# A helical minibinder against a MerR family regulator

## The starting interface

The starting design was a 68-residue minibinder that laid two helices against a MerR family transcriptional regulator from Hyphomicrobiales. All structures and binding effects described here were computed, and none was measured.

Target: MTKAGETIARLADSLRRALKYPEIQASDGFTIGQLSAHLGVSLRTLRFYEQSGLLCPTRAGARRVYSNEDRLRLEVIVALREFEMSLTAIKTLMATADGGGPNIEERIVTLFDQLLSEVREANRVRMAELEGINGRIEQARIAARA

Starting binder: MSEDDKFDAPMAKAMRIVREYAPGDEDKVLELATGALLFVERAREGGESFERAERRALRALRRKARSQ

A model of the two together, with the target as the first chain:
């Protein structure tokens, strides 16, 4: 496994622990159906990820076989989607990992941290907006009783 | 055309259409392209031929992508 692949595996492990997800194992790889069921991702979405280059399964006869590396990559994608990270941002992270080069481990982790910080800030902004809306609702309720 | 090709070819076509109108917005690509494939799936379950279902789905997709 490349240094980039090892880094992705470490991120998957961290996210799995943070979200309290069980790990799955398979000696011969995973079918598309096994990953779909385990991770709660539709077959259409998995095929989209494949055609987007986010997943690169191999074939055993006519069926797709997803490697352990594919499973780990998908776990990162799914967890980041649960944090409401944009797919564009996730593609940038995976493209950075696929590109390799010097200091790849640090570059992946730095980008991962930056992207999560951006999601957290977007959430903070939305929370402030919702608080403002609730305030205006209360004012309307007060006015209606006056 | 294999069943895999009947899934993969319309997916590739749908993704290309959405990217034409919303370059750089992969969330929109995912949303609209998978919606188009669901449309194809539903039409085929209702008895429509693959070729007609695909043609109708991609036409509707292009109209929707253009309007957004």
């Amino acid at each position: 496994m490349t240094k980039a692949g090892e880094t992705i595996a470490r991120l998957a492990d961290s996210l799995r622990r943070a979200l309290k997800y069980p790990e799955i194992q398979a000696s011969d790889g995973f079918t598309i159906g096994q990953l779909s069921a385990h991770l709660g991702v539709s077959l259409r979405t998995l095929r989209f990820y494949e055609q987007s280059g986010l997943l690169c399964p191999t074939r055993a006869g006519a069926r797709r076989v997803y490697s352990n590396e594919d499973r780990l990559r998908l776990e990162v994608i799914v967890a980041l989607r649960e944090f409401e990270m944009s797919l564009t941002a996730i593609k940038t992270l995976m493209a950075t990992a696929d590109g390799g080069g010097p200091n790849i481990e640090e570059r992946i982790v730095t980008l991962f941290d930056q992207l999560l910080s951006e999601v957290r800030e977007a959430n903070r902004v939305r929370m402030a907006e919702l608080e403002g809306i609730n305030g205006r609702i209360e004012q309307a309720r007060i006015a209606a009783r006056a | 055309m294999s069943e895999d090709d009947k899934f993969d070819a319309p997916m590739a076509k749908a993704m290309r259409i959405v990217r034409e109108y919303a370059p750089g917005d992969e969330d929109k690509v995912l949303e609209l392209a998978t919606g188009a494939l669901l449309f194809v799936e539903r039409a085929r379950e209702g008895g429509e031929s693959f070729e007609r279902a695909e043609r109708r789905a991609l036409r509707a997709l292009r109209r929707k992508a253009r309007s957004q």

On the binder's first helix, Asp4 and Asp8 formed salt bridges with the target's Arg47 and Arg64, while Met11 and Met15 rested on its Phe48 and Gln51. On the second, Glu26, Asp27 and Glu41 paired with the target's Lys91, Arg81 and Arg44, respectively, and Val29 and Leu30 lay against Phe48. Throughout, residues numbered up to 41 are the binder's, and higher numbers are the target's.

## The surface around Phe48 and Arg44

Against the starting design, M15R, L30M and A33V likely lost heavily on binding. The variant could not be placed reliably on the target. Met15 and Leu30 had both touched Phe48, and a charged arginine may have been unwelcome beside that ring.

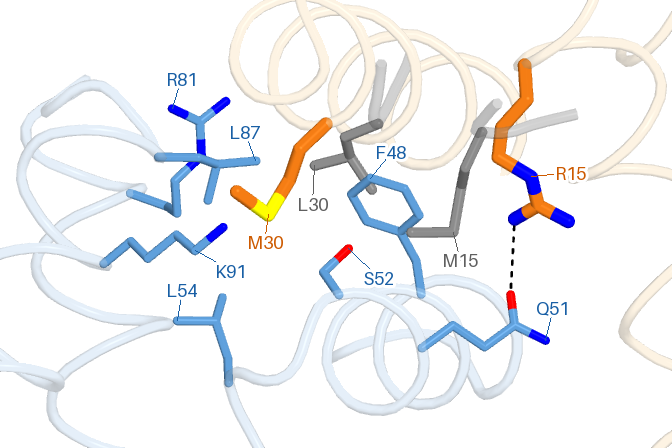
L30M and M15R near Phe48, Gln51 and Leu87, with old side chains gray, new ones orange and target residues blue. Here and below, any dashes link polar atoms that lie close in one sampled model; only those that persist from model to model count as bonds in the text.

When A33V, T34M and L38D were introduced, predicted binding was tighter. Met34 kept the threonine's contact with Arg44 and also reached Phe48, which Val33 now grazed. Asp38 turned a packing contact with Arg44 into a salt bridge. Better cover of the ring and better charge pairing could both have contributed. This variant became the current lead.

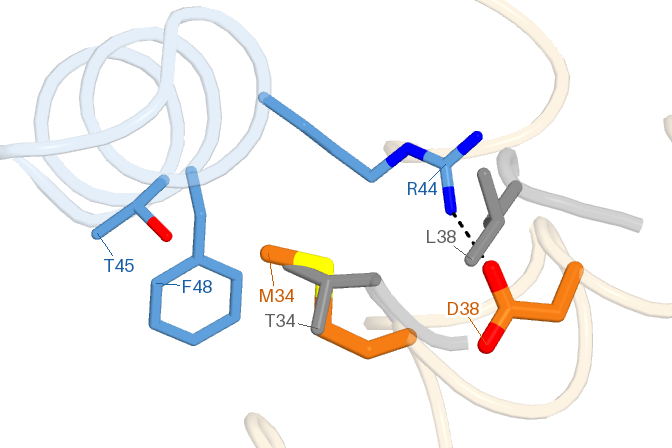
T34M and L38D beside the target's Arg44, Thr45 and Phe48.

The lead was then modified through D5K, L30D and E41D, and its predicted affinity fell sharply. No dependable complex emerged. Asp30 put a charge where leucine had lain against Phe48 and Leu87, probably a costly exchange. The other changes disturbed salt bridges from Asp5 to Arg59 and from Glu41 to Arg44.

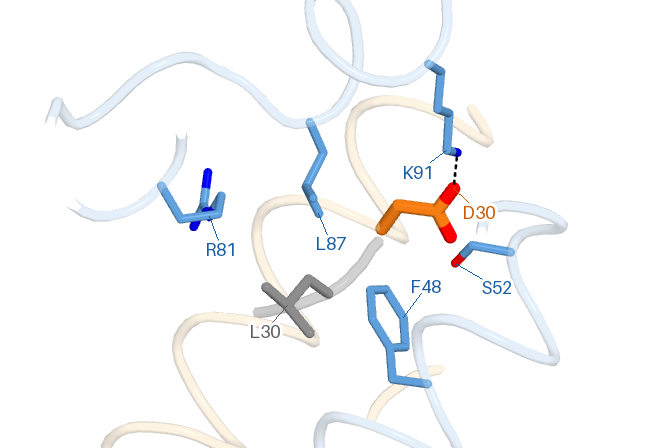
L30D near the target's Phe48 and Leu87.

## The acidic side chains and their neighbours

Here D4E, D8Y and D27P greatly lowered predicted binding, leaving the binder's position uncertain. Tyrosine could not reproduce the salt bridges of Asp8 to Arg47 and Arg64. Proline removed the carboxylate with which Asp27 had engaged Arg81 and the backbone of Leu87 and Thr88.

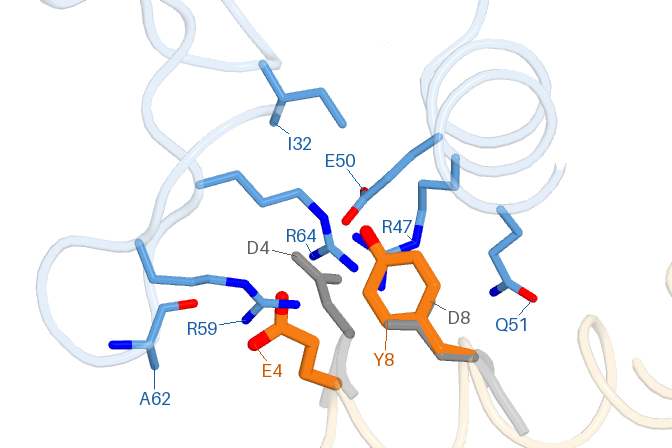
D8Y and D4E, laid onto the earlier pose, near the target's Arg47, Gln51 and Arg64.

Compared with the current lead, S2I, D8E and L37Q likely bound far more weakly. Glu8 paired with Arg59 and Arg64, but lost Arg47 and Gln51 and approached the like-charged Glu50, suggesting that its extra length misplaced the charge. Ile2 made no lasting contact, and Gln37 still lay against Arg44.

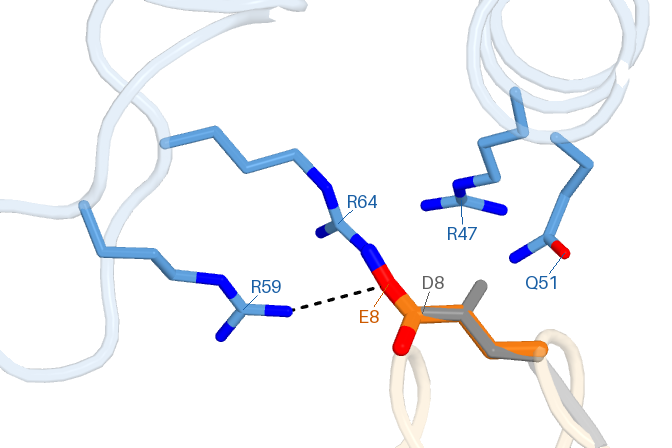
D8E among the target's Arg47, Gln51, Arg59 and Arg64.

Introducing R19K, E26R and E41R gave much looser predicted binding and no trustworthy placement. Glu26 and Glu41 had paired with Lys91 and Arg44, so both reversals presumably replaced attraction with repulsion. Lys19 retained the positive charge that had sat near Lys91.

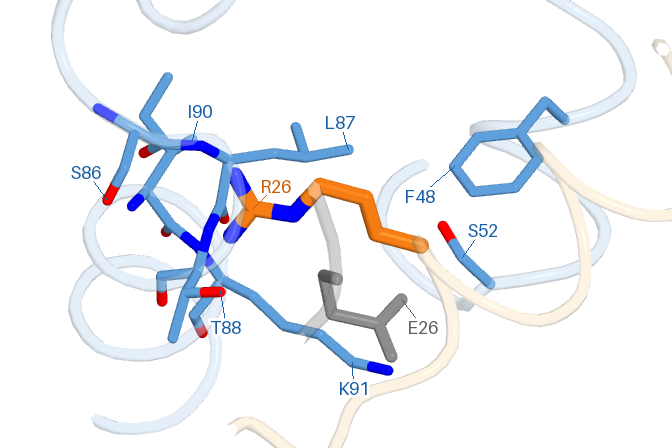
E26R, laid onto the earlier pose, near the target's Leu87, Thr88 and Lys91.

Through D8E, E26K and D27E, predicted affinity dropped steeply, and the complex was unresolved. Lys26 again put a positive charge where Lys91 had found an acidic partner. The two glutamates preserved charge but may have overreached the hydrogen bonds made by the aspartates.

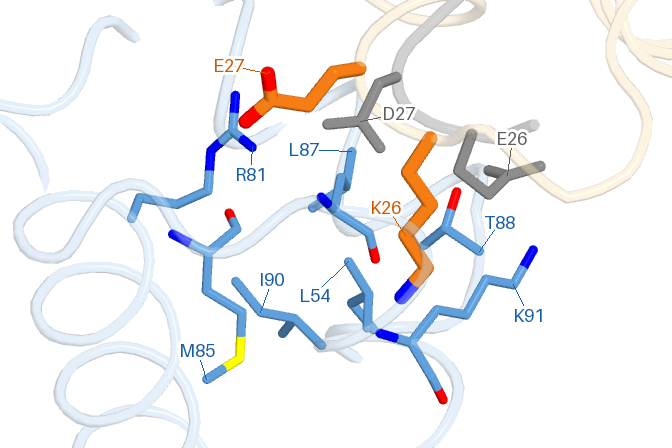
E26K and D27E, laid onto the earlier pose, near the target's Arg81, Leu87 and Lys91.

## The middle of the interface

Here F7L, A22F and L30M raised predicted binding. Met30 kept the leucine's contacts with Phe48 and Leu87 and added Thr45, while Val33 settled more firmly on Phe48. Leu7 only brushed Arg44, and Phe22, in a loop, stayed clear of the target. A flexible methionine filling this surface was a plausible explanation, although it was not isolated. The variant became the current lead. With L30M and A33V both accommodated, M15R looked the likeliest cause of the loss in the first trial.

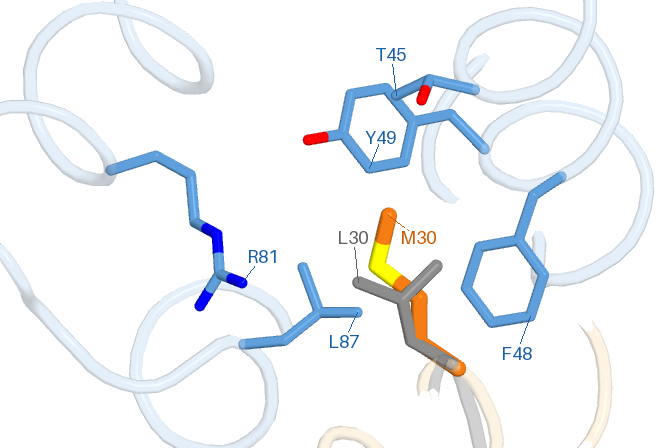
L30M beside the target's Thr45, Phe48 and Leu87.

Against this lead, D8Q, M11V and E41Q likely lost by a wide margin. The glutamines hydrogen-bonded to Gln51 and Arg44, but the salt bridges at both positions disappeared. The shorter Val11 touched Gln51 without reaching Arg47 or Phe48. Neutral hydrogen bonds and reduced packing appeared to be poor compensation.

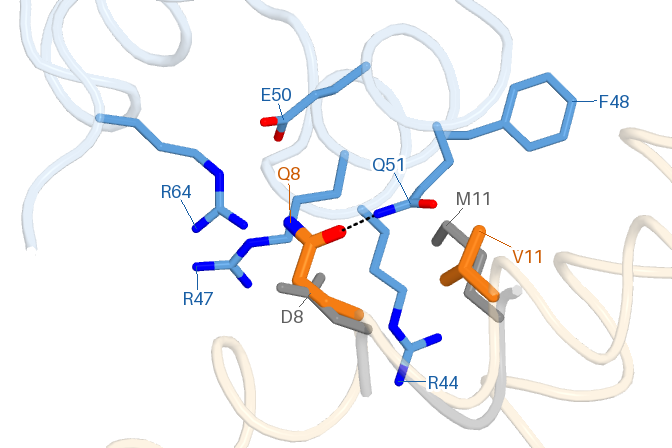
D8Q and M11V near the target's Arg47, Phe48, Gln51 and Arg64.

With D4E, M15L and F22A introduced, predicted binding held about steady. Glu4 gained a salt bridge to Arg44, while Leu15 kept Phe48 and Gln51 but lost Ser52. These effects may have been small or offsetting, and Ala22, like the phenylalanine, made no lasting contact. The lead was retained.

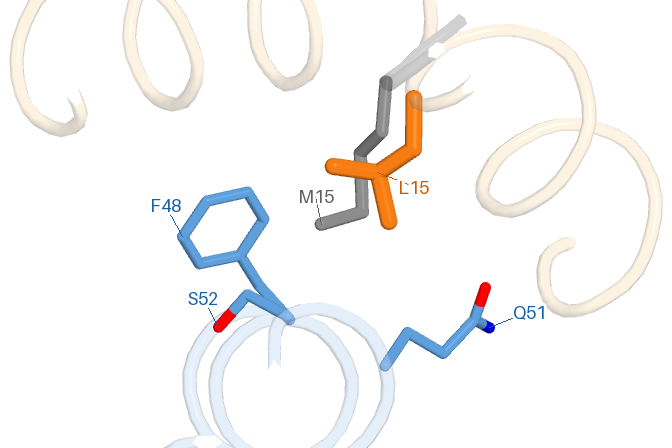
M15L beside the target's Phe48, Gln51 and Ser52.

The binder was next altered through D4Y, M30Y and M34W, and its modelled affinity fell markedly. Tyr4 lay against Leu43 and Arg47, and Trp34 gained the Thr45 contact that Tyr30 gave up. These contacts did not explain so large a loss, though rigid rings may have fitted less well than methionines.

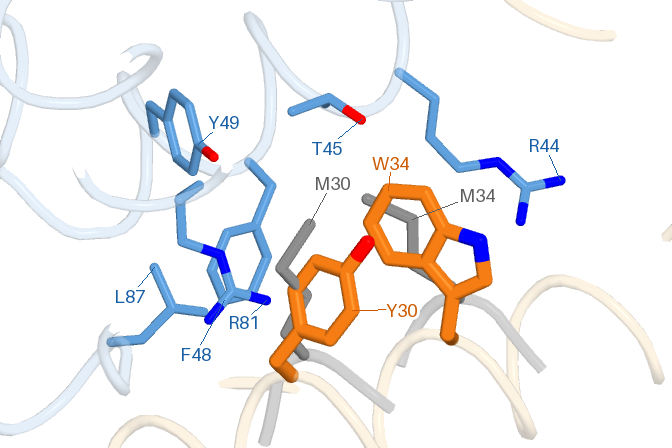
M30Y and M34W around the target's Arg44, Thr45, Phe48 and Leu87.

## The second helix and the flanking arginines

Here E26S, D27Q and D38E lowered predicted binding substantially, and no convincing arrangement was found. Neutral residues at 26 and 27 could not form the salt bridges to Lys91 and Arg81, which probably loosened the start of the second helix. Glu38 lengthened an acid that had paired with Arg44.

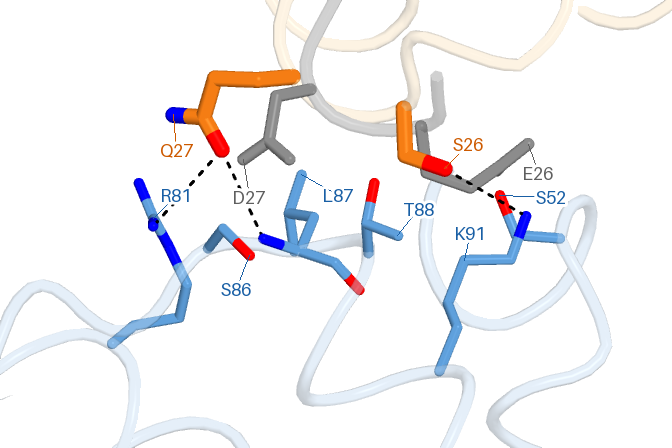
D27Q and E26S near the target's Arg81, Leu87, Thr88 and Lys91.

Relative to the current lead, L7F, D27R and M30E likely bound far less well. The binder had no clear position. Arg27 brought a positive charge to the site facing Arg81, and Glu30 a negative one to the nonpolar Phe48 and Leu87. Either mismatch might have sufficed.

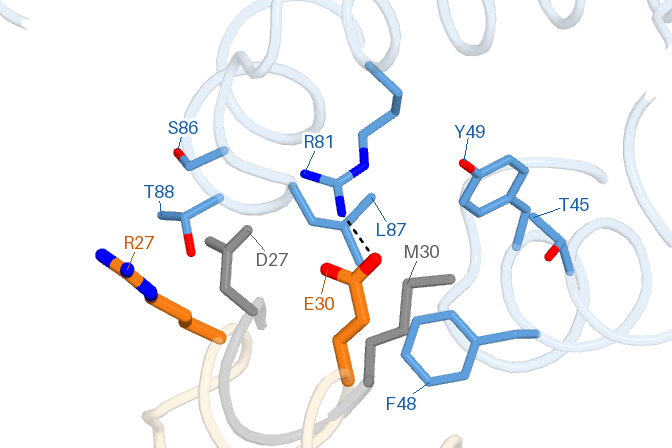
M30E and D27R near the target's Phe48, Arg81 and Leu87.

When D25E, D27Q and L37W were introduced, much looser binding was predicted, without a reliable structure. Asp25 had only skimmed Thr88, and Leu37 had leaned on Arg44. Tryptophan may have crowded that arginine, but neutralizing Asp27 was the feature shared with the previous glutamine variant at 27.

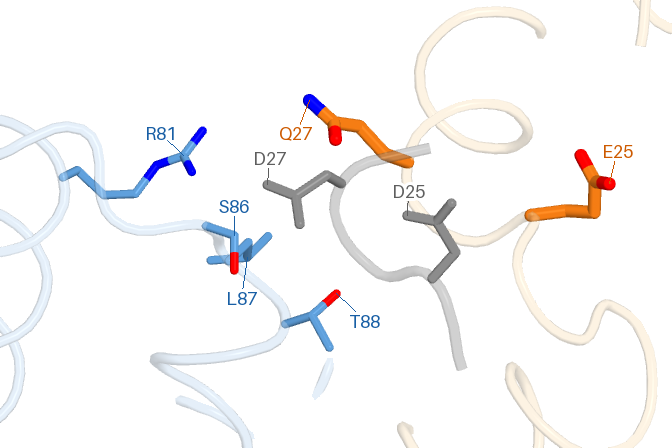
D27Q and D25E, laid onto the earlier pose, near the target's Arg81, Ser86 and Thr88.

Through L7E, A12M and D38E, predicted affinity fell. Glu7 gained a salt bridge to Arg47 as Asp5 lost its own, and Glu38 still paired with Arg44. Met12 lay against Gln51, but the backbone hydrogen bonds from positions 8 and 12 to that residue disappeared. The added bulk may have displaced Gln51.

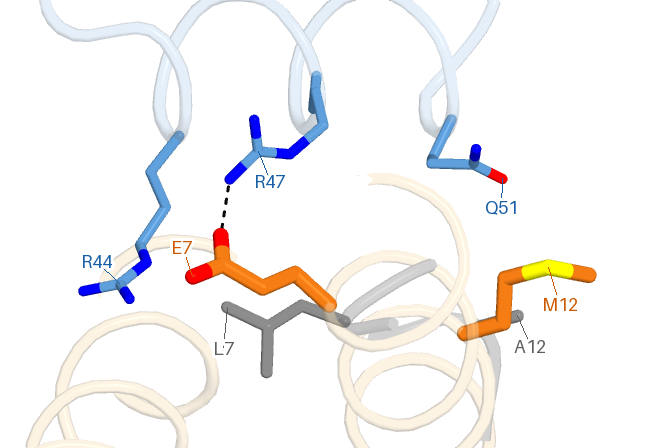
A12M and L7E near the target's Arg44, Arg47 and Gln51.

## The site between Arg81 and Thr88

Here D8N, M11V and D27E strongly reduced predicted binding. Glu27 kept Arg81 and the Leu87 backbone but lost Ser86 and Thr88, suggesting that this site was sensitive to length as well as charge. Asn8 gave up the arginine salt bridges and Val11 again missed Phe48, so the loss could have been shared.

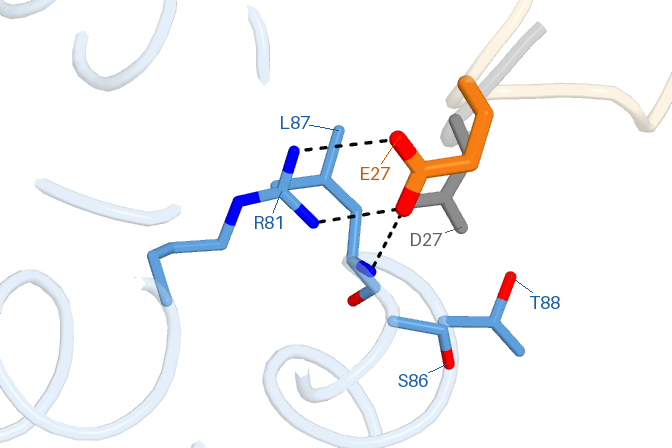
D27E beside the target's Arg81, Ser86, Leu87 and Thr88.

Against the current lead, D27S, D38E and E41Y likely lost heavily, with no credible placement. Serine was probably too short, as well as lacking the charge, to link Arg81 with the Leu87 and Thr88 backbone. Tyr41 also removed an acidic partner of Arg44.

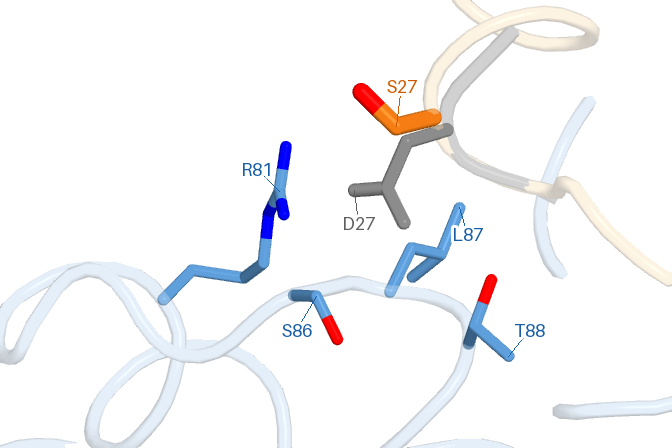
D27S, laid onto the earlier pose, near the target's Arg81, Leu87 and Thr88.

Introducing D4S, D5Q and D27F gave far looser predicted binding and an uncertain complex. A phenylalanine ring could accept none of the hydrogen bonds made by Asp27. The other changes stripped negative charge from beside Arg47, including that of its partner Asp5.

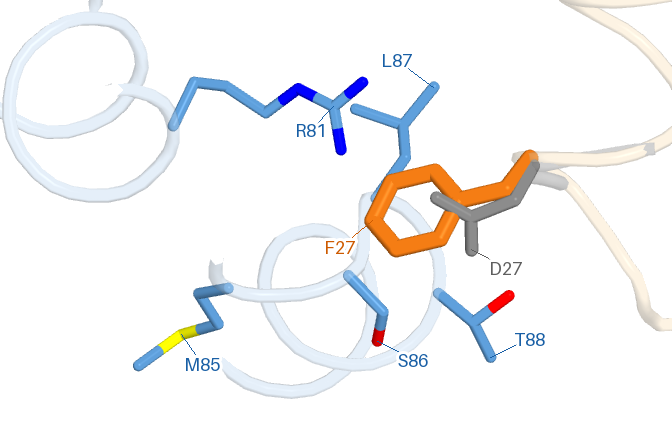
D27F, laid onto the earlier pose, near the target's Arg81, Ser86 and Leu87.

Through M11S, M15F and D27Y, expected affinity fell sharply, and the binder could not be positioned with confidence. Tyrosine's hydroxyl was presumably no substitute for a compact carboxylate. Ser11 also removed nonpolar surface from beside Phe48, while Phe15 put a rigid ring there.

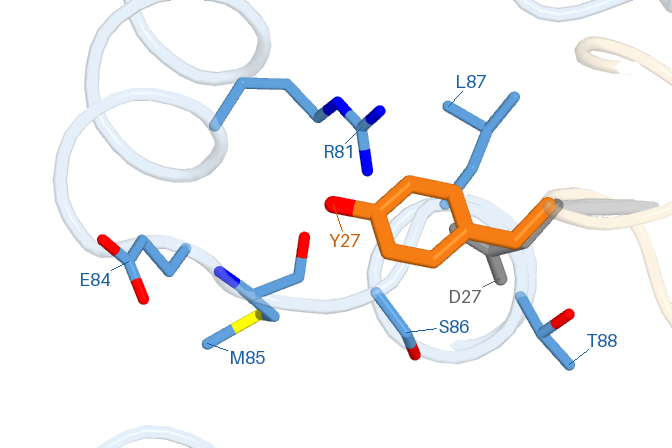
D27Y, laid onto the earlier pose, near the target's Arg81, Leu87 and Thr88.

## What the target asks of a binder

The best design combined A33V, T34M and L38D with F7L, A22F and L30M. It was predicted to bind far better than the start, through a confidently modelled interface.

Final binder: MSEDDKLDAPMAKAMRIVREYFPGDEDKVMELVMGALDFVERAREGGESFERAERRALRALRRKARSQ

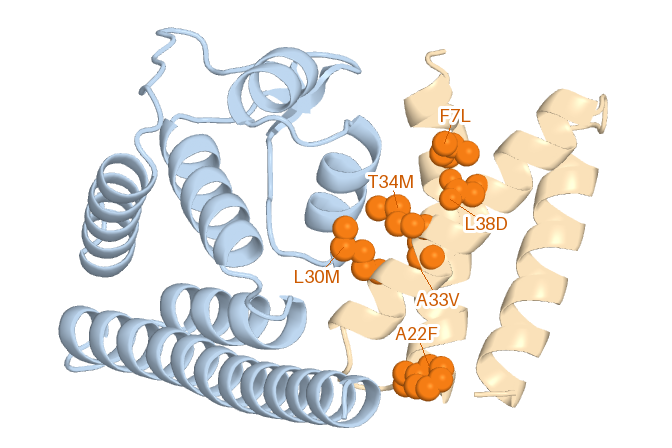
The final complex, with the target pale blue, the binder pale orange and side chains that differ from the start as orange spheres.

Because changes were always made in groups, the preferences of single positions remain inferences. The predictions favored a nonpolar centre around the target's Phe48, built from the binder's Met11, Met15, Val29, Met30, Val33 and Met34. Leucine appeared acceptable at 15, and position 22 seemed to matter little.

Around this centre, the predictions favored acids matched to the target's basic residues: Asp8 for Arg47 and Arg64, Glu26 for Lys91, Asp27 for Arg81 and the Leu87 and Thr88 backbone, and Asp38 and Glu41 for Arg44. Aspartate was most consistently preferred at 8 and 27, where every replacement, even glutamate, accompanied a large predicted loss. The predictions argued against neutralizing or reversing these acids, placing charge at 15 or 30, shortening Met11, enlarging Ala12, and putting large aromatic rings at 30 and 34.